Nanobody design against an Actinomycetes SCP orthologue domain

The target was the bacterial SCP orthologue domain-containing protein from Actinomycetes.

Target sequence: MKHLHGPELSAEARRGVEKVAPWVRSPDDQPRPPRADVAAAVRLSLKVLEELAPGHSVEVRVPPFGAIQCIAGLEHRRGTPPNVVQCSPLTWLRLVVGEEDFFGSDADTSGTRASSIAEHLPLFRI

Starting nanobody, numbered sequentially along the chain: DVQLVESGGGLVQAGGSLRLSCAASGFTLSDYNTYWGRQAPGKGREWVSGILHKSGDIAYASSVKGRFTISRDNAKNTLYLQMNNLKPEDTALYYCARVVKKGGSSEPGGNAHWGQGTQVTVSS

The predicted pose of the binder on its target:
Amino acid sequence: MKHLHGPELSAEARRGVEKVAPWVRSPDDQPRPPRADVAAAVRLSLKVLEELAPGHSVEVRVPPFGAIQCIAGLEHRRGTPPNVVQCSPLTWLRLVVGEEDFFGSDADTSGTRASSIAEHLPLFRI
Amino acid sequence: DVQLVESGGGLVQAGGSLRLSCAASGFTLSDYNTYWGRQAPGKGREWVSGILHKSGDIAYASSVKGRFTISRDNAKNTLYLQMNNLKPEDTALYYCARVVKKGGSSEPGGNAHWGQGTQVTVSS
């Protein structure tokens, strides 16, 4: 198993996102890619955000393919509502490449710090 | 009908300030995520600053953080962008946007309803 990080992670994530990019740009006009390709694009791009903005203050969930914690800051006490961003794989990938703006997306948010991930988007210009 | 009407643009010298307004009608501003975007000549659109409706949480693009301040006045149903220390690279058409809730999936071109925009031109 290869543990990707740094430039290798970024390169693999870009390749994975580029593989599904025609669909991400034009989902109504392009066939949906194989599930494995979408999953790889999502998981790799989530790892890029996690490495770029490490921390435990915000959870980003992209079911069914993955979730990470990110963004520096104080962890809240147990039992308090978490900061969460949840969205579909398509919405996530459109945010990743800048086809959608975070504040204009249908991402479901909770907590008072969820918008912090917007400052790191897009991840790639493709 | 949902309308977003921007105003307050103009010509300003570098280092100057402008305050943009976005008057919303047909919906309650605080019920939706709202934001400012801009488009410079010959360039793609970029987001500038936004407010999450649930929490009031605010974010800024790195190019404007520390110089621009987003705010809203719920009584006037109006979104504002205070722009300080303006630079020639801030020259763009500025528009406000509201998320468009869709039952199911994202559409190409985003999930937002847009205003027509107000021009900001910063001379050196």

All structures and binding outcomes were computed predictions, with no measurements behind them.

Trial 1. Ala59Arg replaced a small CDR2 residue that rested against target Phe103 and Ser115. The variant scored far below the starting design, which remained the baseline. No reliable binding pose emerged; arginine was probably too long for the space.

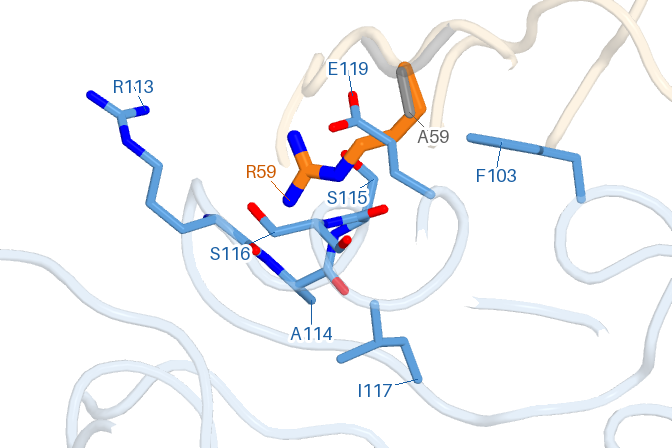
Ala59Arg overlaid on the baseline pose near target Phe103 and Ser115, with the old side chain gray, the new one orange and target residues blue. Only one of the repeated predictions is pictured each time, with dashes for its possible hydrogen bonds; the text follows the consensus of the predictions, so the two can differ.

Trial 2. Leu52Phe changed a CDR2 leucine in contact with target Phe103, Thr109 and Ser115. The modelled interaction got much weaker. The nanobody could not be placed with confidence, suggesting that a rigid ring fitted poorly here despite being hydrophobic like leucine.

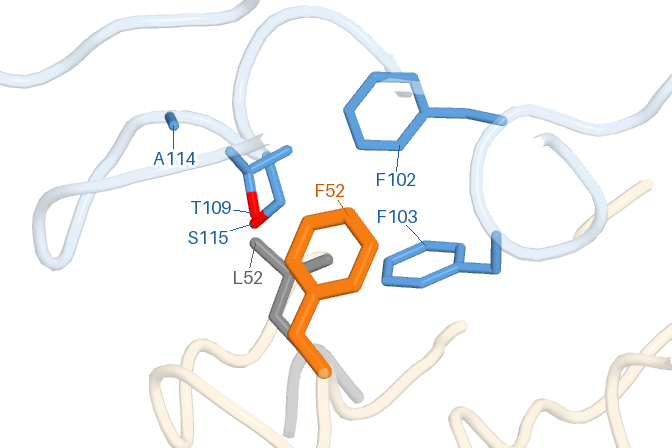
Leu52Phe beside target Phe103, Thr109 and Ser115.

Trial 3. Tyr35Thr in CDR1 was paired with Gly50Thr in CDR2. The tyrosine hydrogen-bonded to target Asp101 and lay against Asp101, Phe103 and Gly104, while the glycine grazed Phe103. The pair was far inferior by the score and gave no dependable pose. Either losing the ring or crowding target Phe103 could have been responsible.

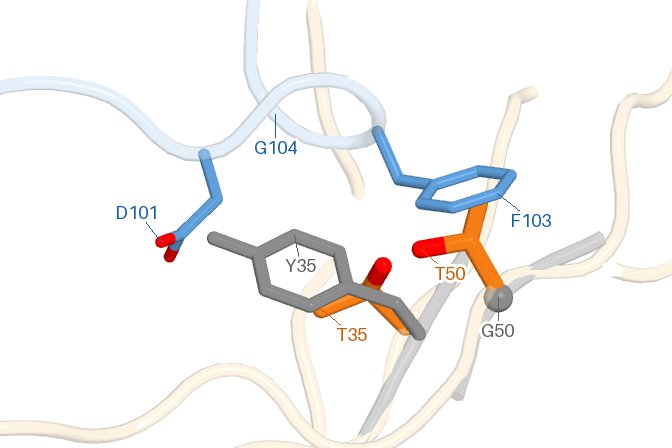
Tyr35Thr and Gly50Thr overlaid on the baseline pose near target Asp101, Phe103 and Gly104.

Trial 4. Tyr35Asn alone replaced the tyrosine covering target Asp101, Phe103 and Gly104. This design was predicted to bind much more weakly. Its placement was uncertain; asparagine can form hydrogen bonds, but probably lacked the reach and broad face of tyrosine.

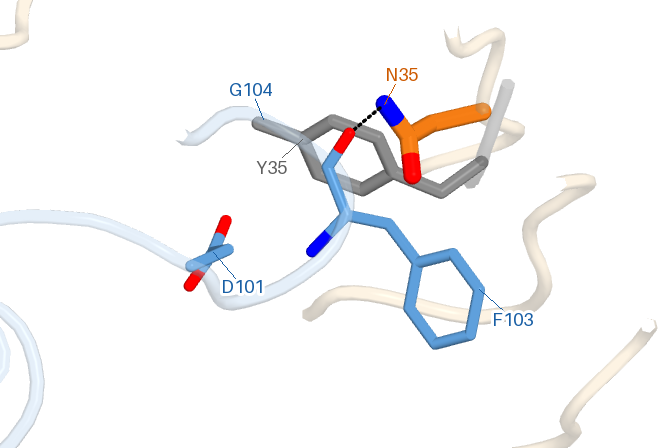
Tyr35Asn beside target Asp101, Phe103 and Gly104.

Trial 5. Asp57Asn in CDR2 and Glu107Gln in CDR3 neutralized two acids. The aspartate touched target Thr112 and Arg113 and hydrogen-bonded to the Ser115 side chain and backbone; the glutamate brushed target Arg94. The variant scored about level with the baseline and was not kept. Asn57 bonded instead to the backbone of target Gly111 and Thr112, Gln107 made no lasting contact, and binder Lys65 gained packing against target Glu119. The new contacts may have offset those lost.

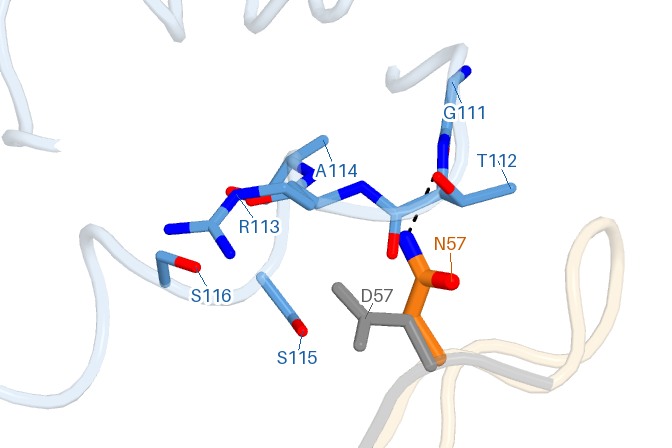
Asp57Asn near target Gly111, Thr112 and Ser115.

Trial 6. Asn33His in CDR1 accompanied Leu52Phe. The asparagine only skimmed target Phe103, whereas the leucine sat against Phe103, Thr109 and Ser115. Predicted binding was far weaker, and no convincing complex formed. Leu52Phe had done similar damage alone, so the histidine's effect remained unknown.

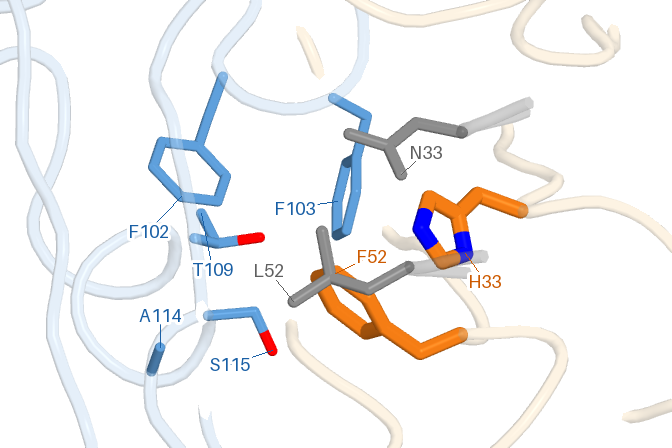
Leu52Phe and Asn33His near target Phe103, Thr109 and Ser115.

Trial 7. Tyr35Arg and Gly110Gln replaced the tyrosine over target Asp101, Phe103 and Gly104 and a CDR3 glycine lightly touching target Arg94, Glu99, Glu100 and Gly104. The design scored far below the baseline, with no trustworthy pose. Losing the tyrosine was the likelier cause, given trial 4, even though arginine could in principle pair with target Asp101.

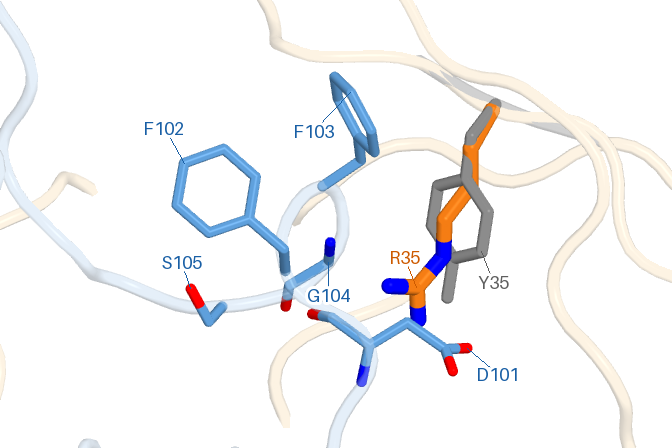
Tyr35Arg overlaid on the baseline pose near target Asp101, Phe103 and Gly104.

Trial 8. Leu52His and Ala59Thr altered two CDR2 residues that both met target Phe103 and Ser115. The modelled interaction became far weaker. New contacts could not be assigned. A ring at position 52 or a branched side chain at 59 may have crowded this shared patch.

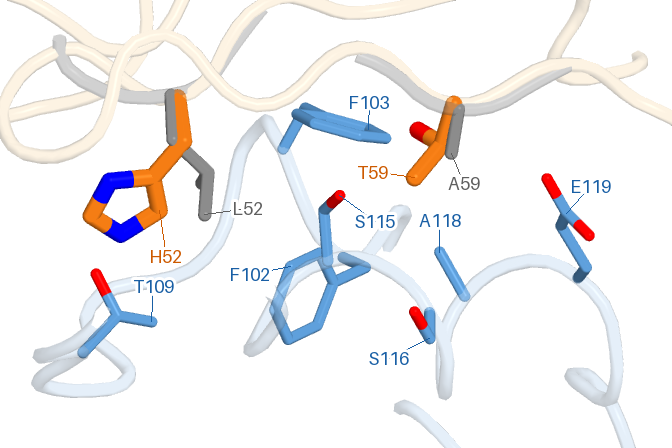
Leu52His and Ala59Thr overlaid on the baseline pose near target Phe103, Thr109 and Ser115.

Trial 9. Pro108Asp replaced a CDR3 proline that had no persistent target contact. The variant scored above the starting design and became the baseline. The aspartate also stayed clear of steady contact, while binder Val99 gained packing with target Ser105 and binder Asp57 lost it with target Arg113. These shifts did not clearly explain the gain; removing proline may have let the loop settle differently.

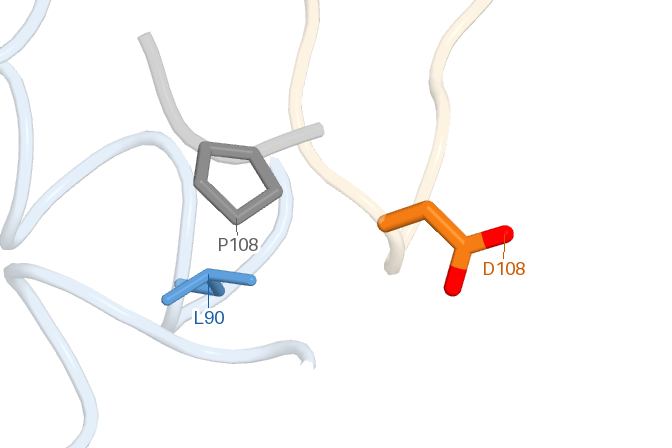
Pro108Asp with target Leu90, the earlier binder overlaid on the new pose.

Trial 10. Gly50Ser in CDR2 and Ser105Arg in CDR3 enlarged residues that just reached target Phe103 and Asp106, respectively. By the score, the result was far inferior to the baseline. No pose was reliable. Added bulk at either site may have outweighed any attraction between arginine and target Asp106.

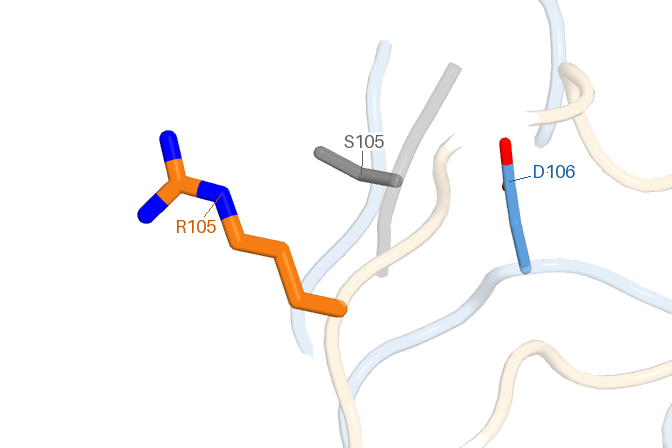
Ser105Arg overlaid on the baseline pose near target Asp106.

Trial 11. Ser106Pro and Gly110Asp both changed CDR3. The serine grazed target Ser88, Thr91 and Asp106, and the glycine backbone hydrogen-bonded to target Glu100. The nanobody was predicted to bind far more weakly and had no well-defined placement. Proline might have distorted the loop, or aspartate might have been repelled by target Glu100.

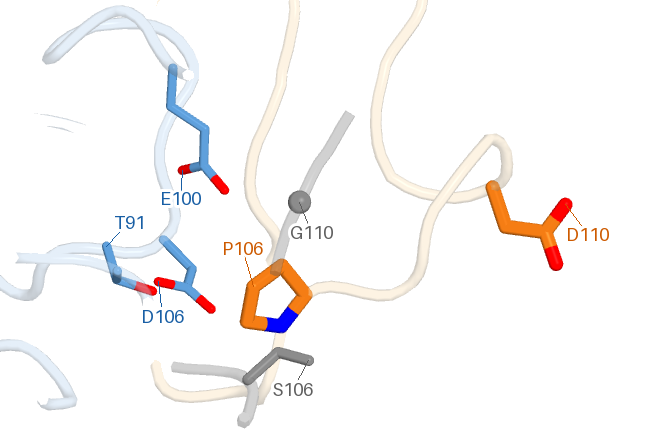
Ser106Pro and Gly110Asp overlaid on the baseline pose near target Thr91, Glu100 and Asp106.

Trial 12. Gly110Arg alone replaced the glycine bonded to target Glu100. The modelled interaction was essentially unchanged, and the baseline stood. Arginine found no steady partner, but the backbone of binder Gly109 bonded to target Arg94, and binder Asp57 touched target Arg113 and bonded to the Ala114 backbone. Glycine thus seemed dispensable here, perhaps because other contacts compensated.

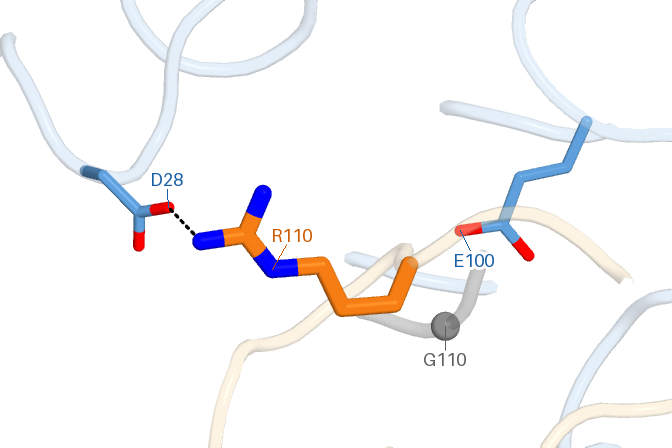
Gly110Arg with target Asp28 and Glu100.

Trial 13. Val99Gln changed a CDR3 valine lying against target Gly104 and Ser105. It scored on a par with the baseline and was not carried forward. Glutamine still touched target Gly104 and hydrogen-bonded to the Ser105 backbone. Elsewhere, binder Arg45 formed a salt bridge with target Asp101, binder Leu52 touched target Ala114, and binder Val100 made a backbone hydrogen bond with target Gly104. The cost of stripping water from polar groups may have cancelled these gains.

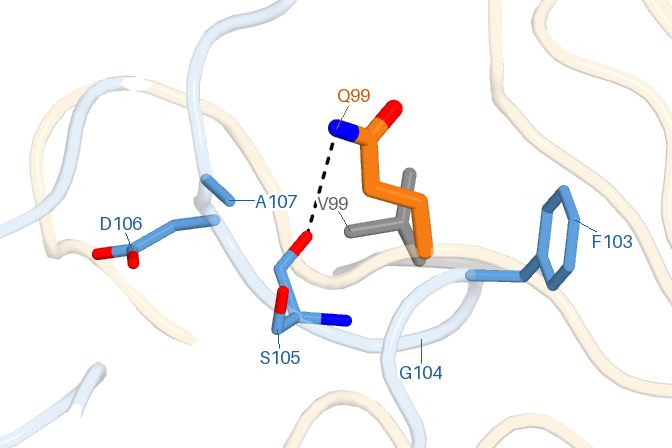
Val99Gln beside target Gly104, Ser105 and Asp106.

Trial 14. Asp57Phe was combined with Gly109His in CDR3. The aspartate touched target Thr112 and hydrogen-bonded to Ser115, while the glycine brushed target Glu100. Predicted binding weakened sharply, leaving no credible pose. Phenylalanine could not supply the side-chain hydrogen bonds, a plausible cause, although histidine may also have strained the loop.

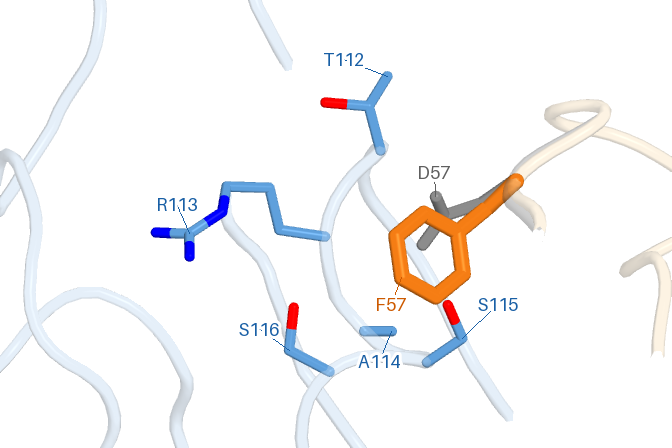
Asp57Phe overlaid on the baseline pose near target Thr112, Arg113 and Ser115.

Trial 15. Val99Lys and Ala112Val replaced the CDR3 valine on target Gly104 and Ser105 and a CDR3 alanine that scarcely reached Gly104. The modelled interaction got stronger, and both replacements entered the baseline. Lys99 lay along target Ser105 and Asp106 and formed a salt bridge with the latter. Val112 settled against target Gly104, and binder Lys65 gained packing with target Glu119. The charge pair and fuller packing probably helped, but their contributions were not separated.

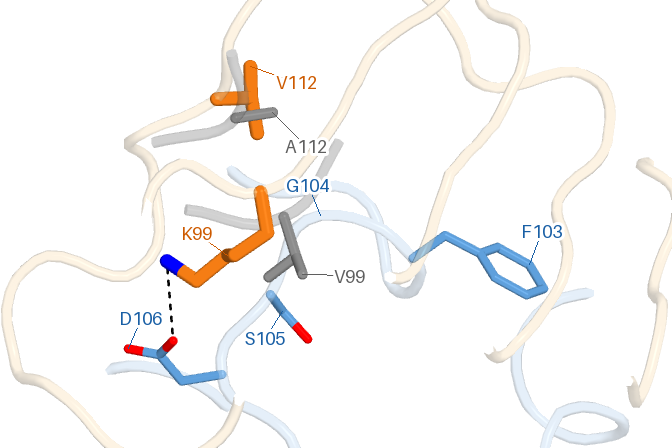
Val99Lys and Ala112Val near target Gly104, Ser105 and Asp106.

Trial 16. Leu52Asp and Asp57Gln were made together in CDR2. The leucine touched target Phe102, Phe103, Thr109 and Ser115. The old aspartate met target Thr112 and Arg113 and hydrogen-bonded to Ser115 and the backbone of Ala114 and Ser115. The design was predicted to bind more tightly and became the baseline. Asp52 hydrogen-bonded to target Thr109 and Ser115. Gln57 kept the backbone bonds, lay against target Arg113 and Ser115, and bonded to Ser116. Binder Asn33 gained contact with target Phe103, and binder Trp47 with target Glu119 and the Leu121 backbone, while binder Ala59 lost contact with target Ser115. A compact acid and a longer amide seemed to suit these hydroxyl groups, though neither was tested alone.

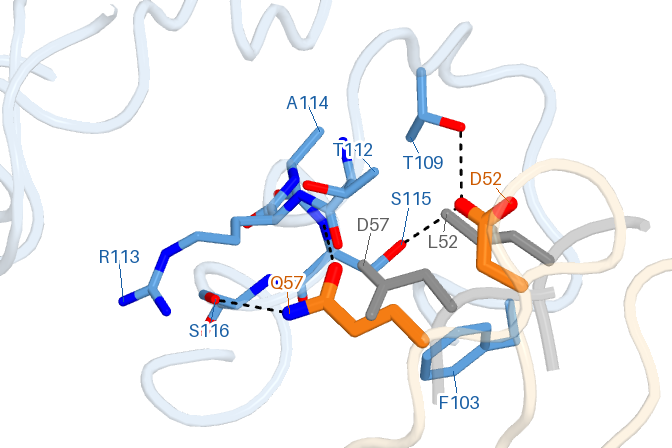
Leu52Asp and Asp57Gln near target Thr109, Ala114, Ser115 and Ser116.

The best design came from trial 16 and carried Leu52Asp, Asp57Gln, Val99Lys, Pro108Asp and Ala112Val. It scored far above the starting nanobody, with a confidently predicted interface.

Final sequence: DVQLVESGGGLVQAGGSLRLSCAASGFTLSDYNTYWGRQAPGKGREWVSGIDHKSGQIAYASSVKGRFTISRDNAKNTLYLQMNNLKPEDTALYYCARKVKKGGSSEDGGNVHWGQGTQVTVSS

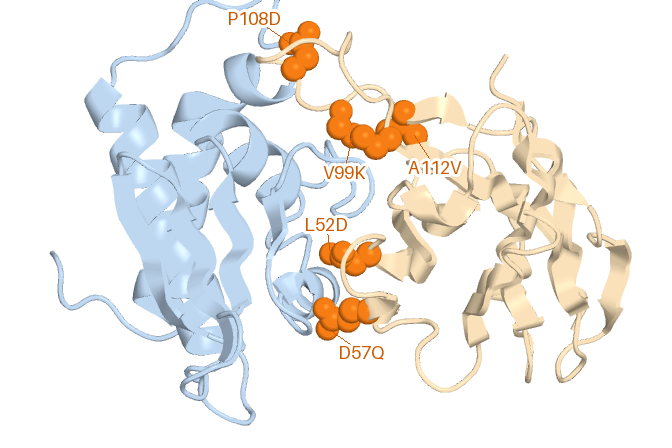
The final complex, with the target pale blue, the binder pale orange and side chains differing from the start as orange spheres.

The predictions favored a binder that covered target Asp101 and Phe103 with aromatic side chains, namely Tyr35 and the framework residue Trp47 (never varied), beside a small Ala59. Around this core, they favored hydrogen-bonding residues, Asp52 together with Gln57, facing target Thr109 and Ala114 to Ser116. Lysines met the target's acids: binder Lys99 paired with Asp106, and the unvaried binder Lys54 and Lys65 with target Asp108 and Glu119. In CDR3, Lys99 was favored jointly with Val112 on target Gly104, and aspartate was preferred to proline at binder position 108 without an evident contact.

The predictions argued most clearly against replacing binder Tyr35 or placing phenylalanine at 52 or arginine at 59. Larger residues at binder position 50, phenylalanine at 57, and Ser105Arg, Ser106Pro, Gly109His and Gly110Asp were also suspect, but appeared only in paired replacements. Overall, the modelled interface favored an intact, uncrowded aromatic core surrounded by well-matched polar and charged side chains.